Client: What is the most distinctive residue at this site?

Consultant: An asparagine on one of the target's helices, which the nanobody's CDR3 loop surrounds with backbone hydrogen bonds.

Client: The target is subunit B of the bacterial aspartyl/glutamyl-tRNA(Asn/Gln) amidotransferase, and the sequence used is: MGLRQISDNIEIERICDEVIAANPKQVADYRGGKEKAFNSLVGQVMKLTKGKANPQQVNEILKRKLSG

The starting nanobody is: QVQLVETGGGSVQAGDSLTLSCAASERISSFDFMGWYRQVPGKEREPVAALFISDGVTNYADSVEGRFTISRDNAKNTMYLRMSSLKPEDTAVYYCAALDVDTDDDGGFYWGQGTQVTVSS

Co-folded model of the target and the binder:
């Protein structure tokens, strides 16, 4: 298991957790079927990462955290 | 659906300059974010430059800061990457990306097809 992989995931996951916690309305909207609310959360993660996160990875992480 | 088309790639010598273009099928002013990424075979796609549309803020990867400049021309719906002082390590396929949070598409990200940049020593 590579330390590089764990470190990258931990930082992006932490930022995704912060965005989810800061946006309860968008989270509730997404879980209620409003797909555009997800895109807003993606945008906030990109802003906090200064555009340096991999967008496909951000999408995957947010979808995992918001499922359930 | 937003479409992005990269052009301007090619083979150059170390120290040369090259400008990439990314033409968008919709107004760039409607995007939240545009950026350039690059990928060497066998490695993950890595960020190169970012442009946040509403405030004009730009950010660059450390390896390209001071050498590359991201810009846009709203009238032509085109984003640019001006690459100067190119190095063999800049050899990669370069992709443009755009984020539109108001689209119906999941995730809101759109990608171009990529353009190859090859820098010979």
């Amino acid at each position: 298991m590579g330390l590089r992989q764990i470190s990258d995931n931990i930082e992006i996951e932490r930022i995704c957790d912060e965005v989810i916690a800061a946006n309860p309305k968008q989270v509730a909207d997404y879980r209620g079927g409003k797909e555009k609310a997800f895109n807003s959360l993606v945008g906030q993660v990109m802003k906090l990462t200064k555009g340096k996160a991999n967008p496909q990875q951000v999408n995957e992480i947010l979808k995992r955290k918001l499922s359930g | 659906q937003v479409q992005l088309v990269e052009t301007g790639g090619g083979s150059v010598q170390a120290g040369d300059s090259l400008t990439l273009s990314c033409a968008a099928s919709e107004r760039i002013s409607s995007f939240d974010f545009m950026g350039w990424y690059r990928q060497v075979p066998g490695k993950e796609r890595e960020p190169v430059a970012a442009l946040f549309i509403s405030d004009g803020v730009t950010n660059y990867a450390d390896s390209v800061e001071g050498r590359f400049t991201i810009s846009r021309d709203n009238a032509k719906n085109t984003m640019y990457l001006r690459m100067s002082s190119l190095k063999p390590e800049d050899t990669a396929v370069y992709y443009c990306a755009a984020l539109d949070v108001d689209t119906d598409d999941d995730g809101g990200f759109y990608w171009g097809q990529g353009t190859q940049v090859t820098v010979s020593s």

How do they meet?

Consultant: Numbering each chain sequentially, with no antibody scheme, that asparagine is target N39. Nearby, the target offers a nonpolar patch of V42, M46 and P55, bordered by lysines. All structures and changes in binding here are computed, and none is confirmed by measurement.

Client: What does F52G/D100G do to the nanobody?

Consultant: It is predicted to impair binding severely. In CDR2, F52 lies against target M46, K47, K50 and G51, while D100 in CDR3 only grazes N39. The variant has no reliable pose. Losing the ring is a plausible cause, though glycine could also loosen CDR3.

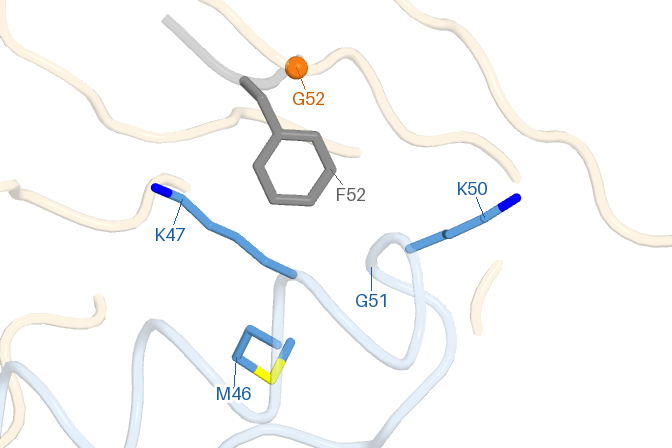
F52G beside target M46, K47, K50 and G51, with the old side chain gray, the new orange and the target's residues blue. In every panel, a dashed line is a polar contact in that particular model; a bond that most other predictions lack is treated as absent in the text.

Client: And T103N/D106S, in CDR3?

Consultant: It performs about the same in silico. Position 103 loses its backbone hydrogen bond to target N39. Serine at 106 gives up a salt bridge with target K63 but also removes a negative charge near E35, so those effects may cancel.

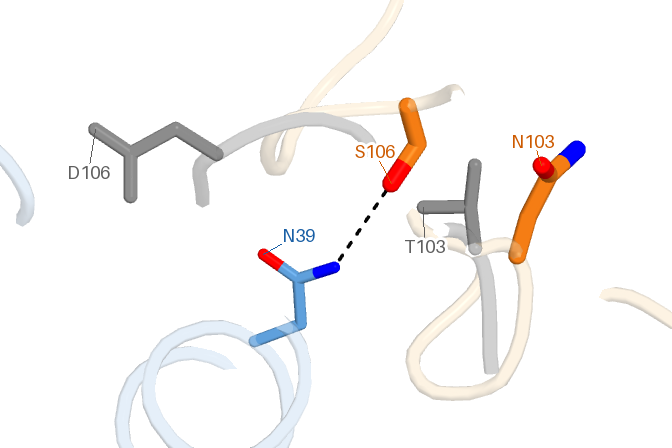
T103N/D106S near target N39, with the old binder laid onto the new pose.

Client: Further along that loop, G108N/F109A?

Consultant: The pair is computed to be strongly unfavorable, and no dependable pose emerges. In the parent sequence, G108 bonds to target N39 through its backbone and F109 covers V42, M46 and P55. Alanine is probably too small for that patch, and asparagine may strain the turn.

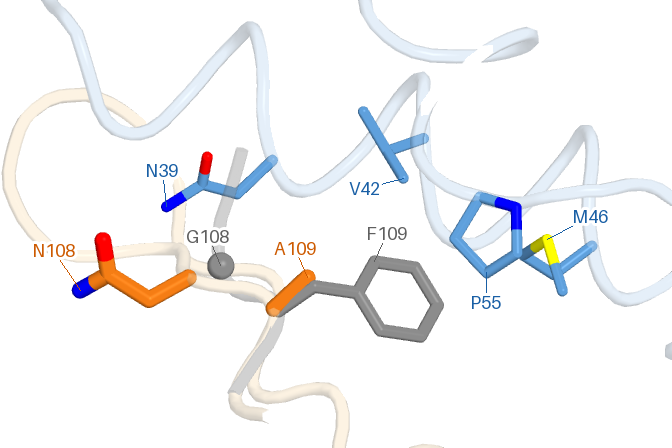
G108N/F109A laid onto the earlier design's pose, with target N39, V42, M46 and P55.

Client: How does F52L/D100S fare?

Consultant: It underperforms in silico, again without a trustworthy pose. Leucine stays hydrophobic but may not match the ring's broad face against target M46 through G51. The substitution at 100 could also contribute.

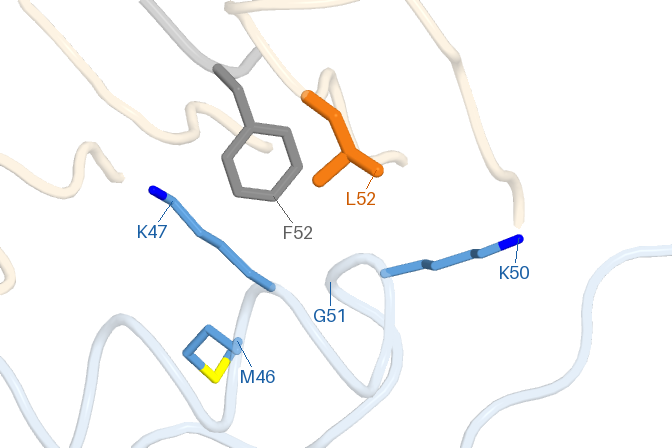
F52L with target M46, K47, K50 and G51.

Client: What about F33I/F52Q?

Consultant: This is predicted to impair binding, and its placement is uncertain. In the parent sequence, F33 in CDR1 joins F52 on target M46 and G51. Replacing both rings, one with a polar side chain, presumably leaves that surface poorly covered.

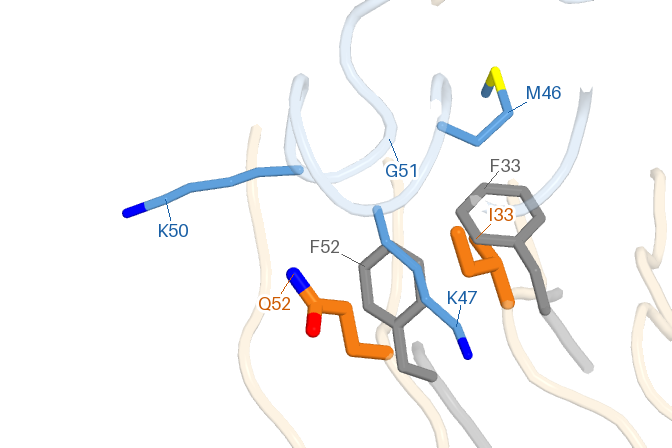
F33I/F52Q with target M46, K47, K50 and G51.

Client: Suppose we take N59D/L99N/F109Y.

Consultant: Predicted binding is essentially unchanged, although the pose shifts. Binder position 59, in CDR2, trades contact with target K50 for a K52 salt bridge and contacts with L3. N99 bonds to the backbone of target G43, which leucine only brushes, and Y109 keeps the nonpolar patch while adding a backbone bond to N39. Binder F52 slips off M46 and K47, perhaps offsetting the gains. The starting design remains the parent sequence.

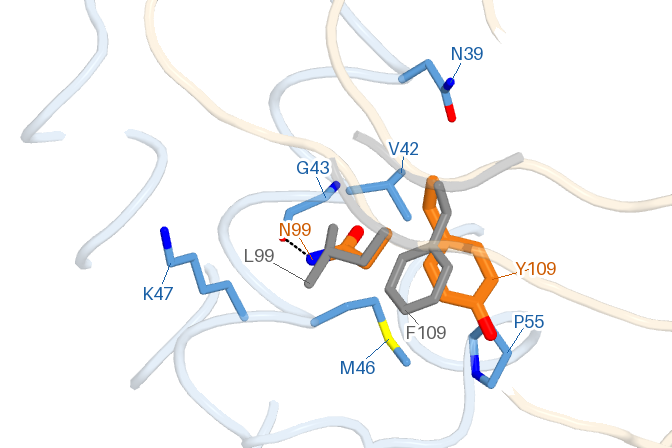
L99N/F109Y with target N39, V42, G43, M46, K47 and P55, the old binder laid onto the new pose.

Client: And F33M/F109W?

Consultant: It outperforms the start in silico and becomes the parent sequence. The partners stay the same: M33 touches target M46 and G51, and W109 covers V42, M46 and P55. Flexible methionine or the larger ring may fit more closely, but the contacts do not say which.

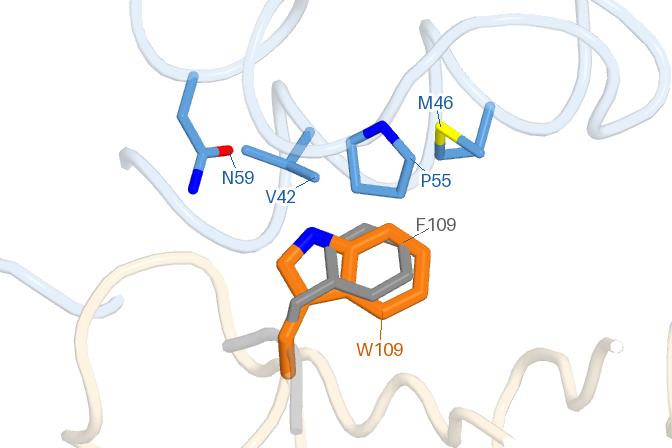
F109W with target V42, M46, P55 and N59.

Client: On that background, T103S/D106E?

Consultant: This is computed to be favorable, and both substitutions carry forward. S103 keeps the backbone bond to target N39. E106 retains the K63 salt bridge, now rests against F38 and K63, and no longer sits close to E35. Glutamate's extra reach plausibly helps, though serine may share the credit. Binder D104 also gains a salt bridge with target K36, and V101 a backbone bond to N39.

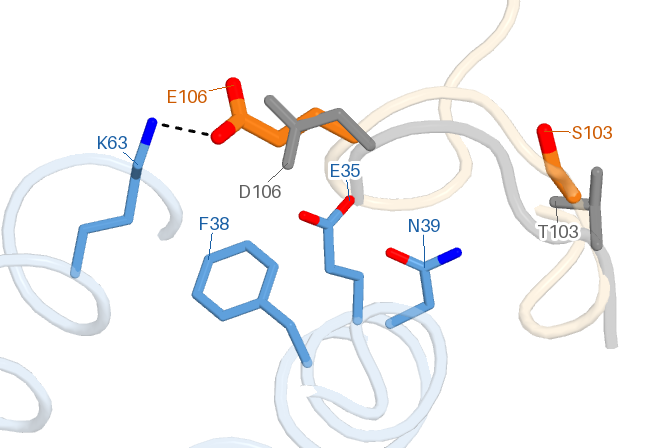
T103S/D106E with target E35, F38, N39 and K63.

Client: What happens with D100Q/D105Y?

Consultant: It underperforms badly in silico. Q100 makes no lasting contact, and Y105 exchanges the backbone bond to target N39 for contacts with Q26, D29 and A37. The pose shifts, taking binder M33 and F52 off target M46. The new contacts seem a poor trade.

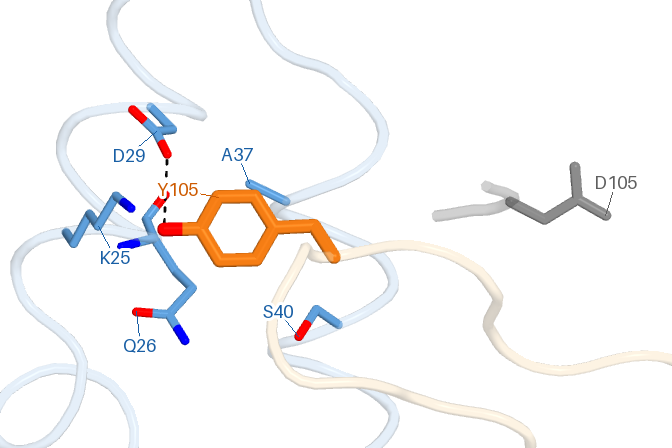
D105Y with target K25, Q26, D29, A37 and S40, the old binder laid onto the new pose.

Client: And D104E/W109R?

Consultant: Binding is predicted to be greatly impaired, with no credible pose. Glutamate preserves the charge that pairs with target K36, so arginine is the likelier culprit: it replaces the ring on V42, M46 and P55 with a positive charge, in a site already rich in lysine.

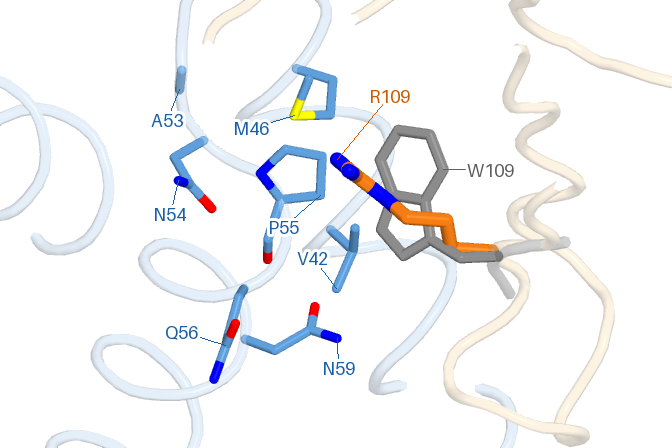
W109R laid onto the earlier design's pose, with target V42, M46, A53, N54, P55, Q56 and N59.

Client: How about S29G/D102N/D104E?

Consultant: The computed effect is neutral, so the parent sequence stays. Position 29 in CDR1 has no steady contact either way, and N102 keeps the backbone bond to target K36. E104 only grazes K36, which suggests that the salt bridge is dispensable here.

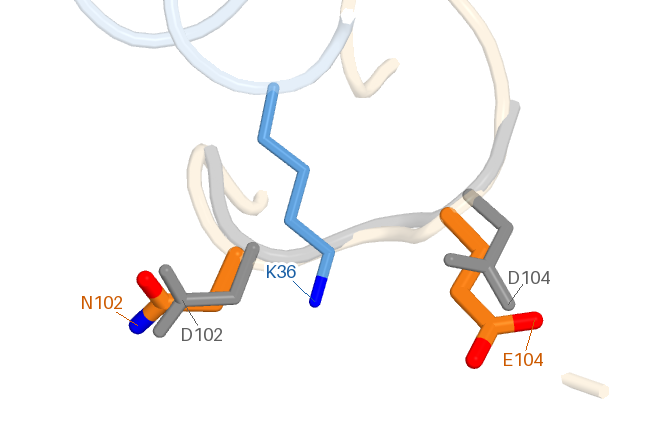
D102N/D104E beside target K36.

Client: What does F52L/D100E give?

Consultant: It is computed to be highly unfavorable. Leucine reaches only target K50, losing M46, K47 and G51, and binder N59 also leaves K50. That supports a need for the ring. E100 loses the faint touch on target N39, and might also disturb the loop's shape.

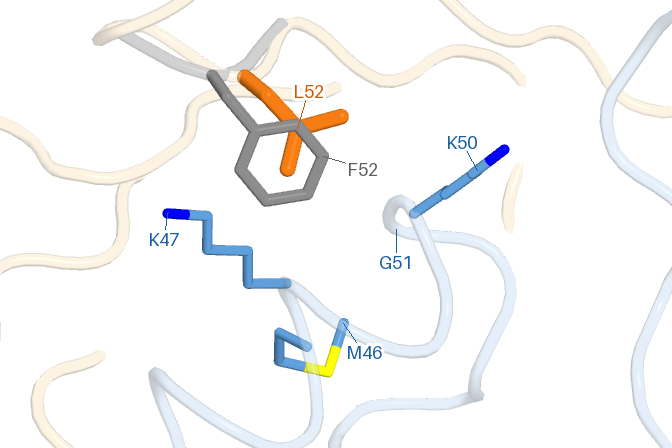
F52L with target M46, K47, K50 and G51.

Client: And S54D/E106D?

Consultant: This variant underperforms by a wide margin in silico. D54 in CDR2 gains a salt bridge with target K47, where serine has no steady contact. D106 still pairs with K63, but loses the packing on F38 and K63 and sits near E35 again. I suspect the shorter side chain, although D54 is not tested separately.

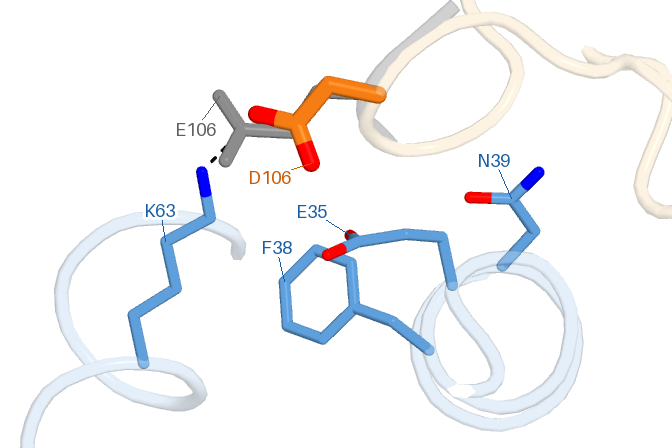
E106D with target E35, F38, N39 and K63.

Client: What about F52G/N59G/G107N?

Consultant: It is predicted to impair binding sharply. G52 loses the ring's contacts, and G59 only brushes target K50 and K52. In CDR3, N107 bonds to the target's N59 instead of N39, while binder V101 loses its N39 bond and E106 nears E35. Both loops appear to suffer.

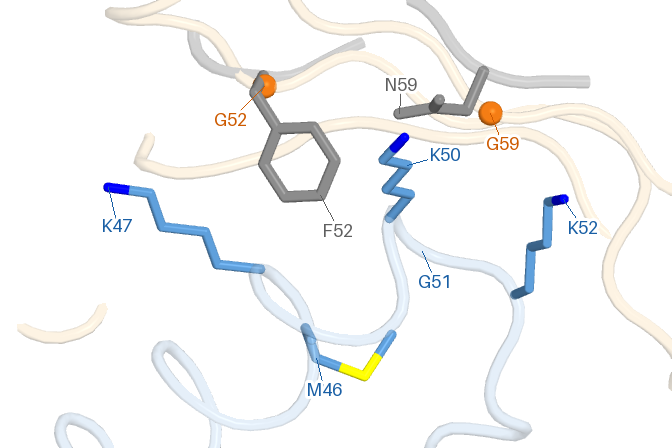
F52G/N59G with target M46, K47, K50, G51 and K52.

Client: How does D102W/S103E compare?

Consultant: It is computed to be very unfavorable. Both positions keep their backbone bonds, 102 to target K36 and 103 to N39, so the contacts do not explain the drop.

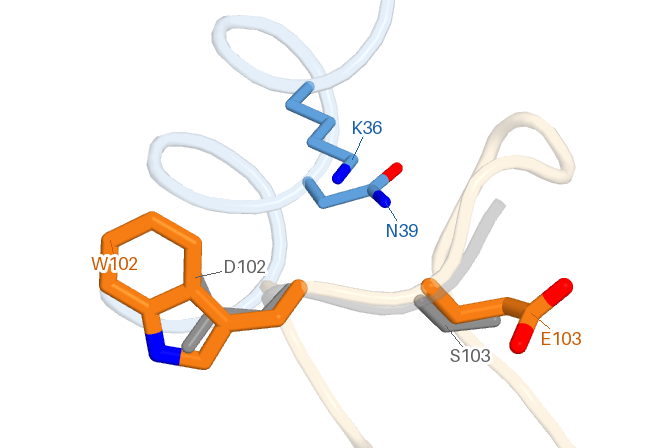
D102W/S103E with target K36 and N39.

Client: And N59Y/D104G/G107F?

Consultant: In silico it underperforms heavily. Y59 still touches target K50, but G104 loses the K36 salt bridge. F107 gives up the N39 backbone bond to lie against target F38, N59 and K63, while binder E106 loses F38 and F52 loses G51. The new ring may crowd its neighbor.

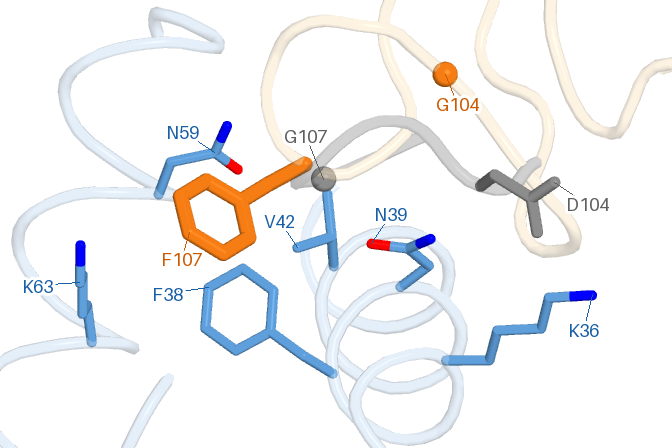
D104G/G107F with target K36, F38, N39, V42, N59 and K63.

Client: What does D104E/D105V/W109F do?

Consultant: It is predicted to improve binding and becomes the parent sequence. E104 holds the salt bridge with target K36, V105 keeps the backbone bond to N39, and F109 covers the same patch as tryptophan. Binder M33 loses G51 and V101 its N39 bond, so the contacts leave the gain unexplained. It does suggest that tryptophan is not essential at 109.

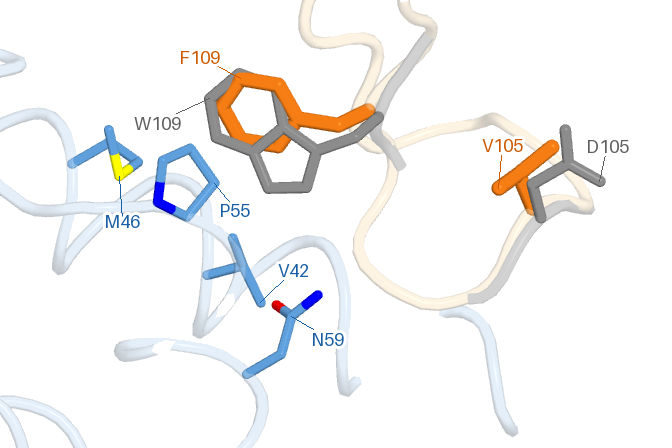
D105V/W109F with target V42, M46, P55 and N59.

Client: Which design is best overall?

Consultant: That last variant, which carries F33M/T103S/D104E/D105V/D106E relative to the start. It far outperforms the start in silico, with a confidently predicted interface. Its sequence is: QVQLVETGGGSVQAGDSLTLSCAASERISSFDMMGWYRQVPGKEREPVAALFISDGVTNYADSVEGRFTISRDNAKNTMYLRMSSLKPEDTAVYYCAALDVDSEVEGGFYWGQGTQVTVSS

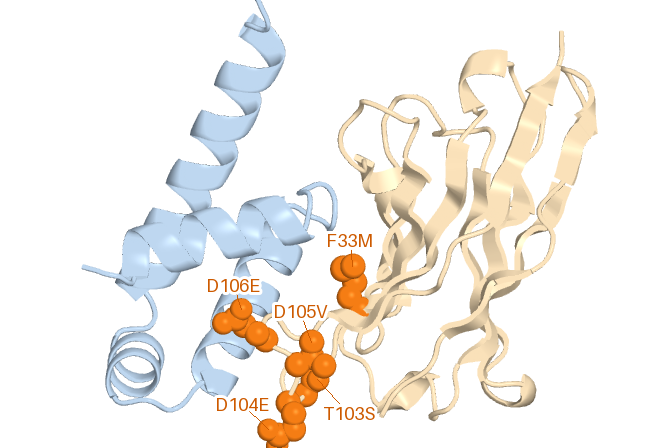
The final complex, with the target pale blue, the binder pale orange and side chains that differ from the start as orange spheres.

Client: So what does this target want from a binder?

Consultant: The predictions favor a CDR3 that presents its backbone to target N39, with serine at 103, valine at 105 and glycines at 107 and 108. They favor an aromatic ring at 109 over V42, M46 and P55, phenylalanine at 52 against M46 through G51, and methionine at 33 beside M46. Among acidic side chains, glutamate suits 106, where it reaches F38 and K63 while avoiding E35, and either acid can pair with K36 from 104.

They disfavor replacing F52, D100 or those glycines, putting alanine or arginine at 109, and adding bulky rings at 102 or 105. New salt bridges do not guarantee a predicted gain. Since every variant combines substitutions, each preference for a single position remains an inference.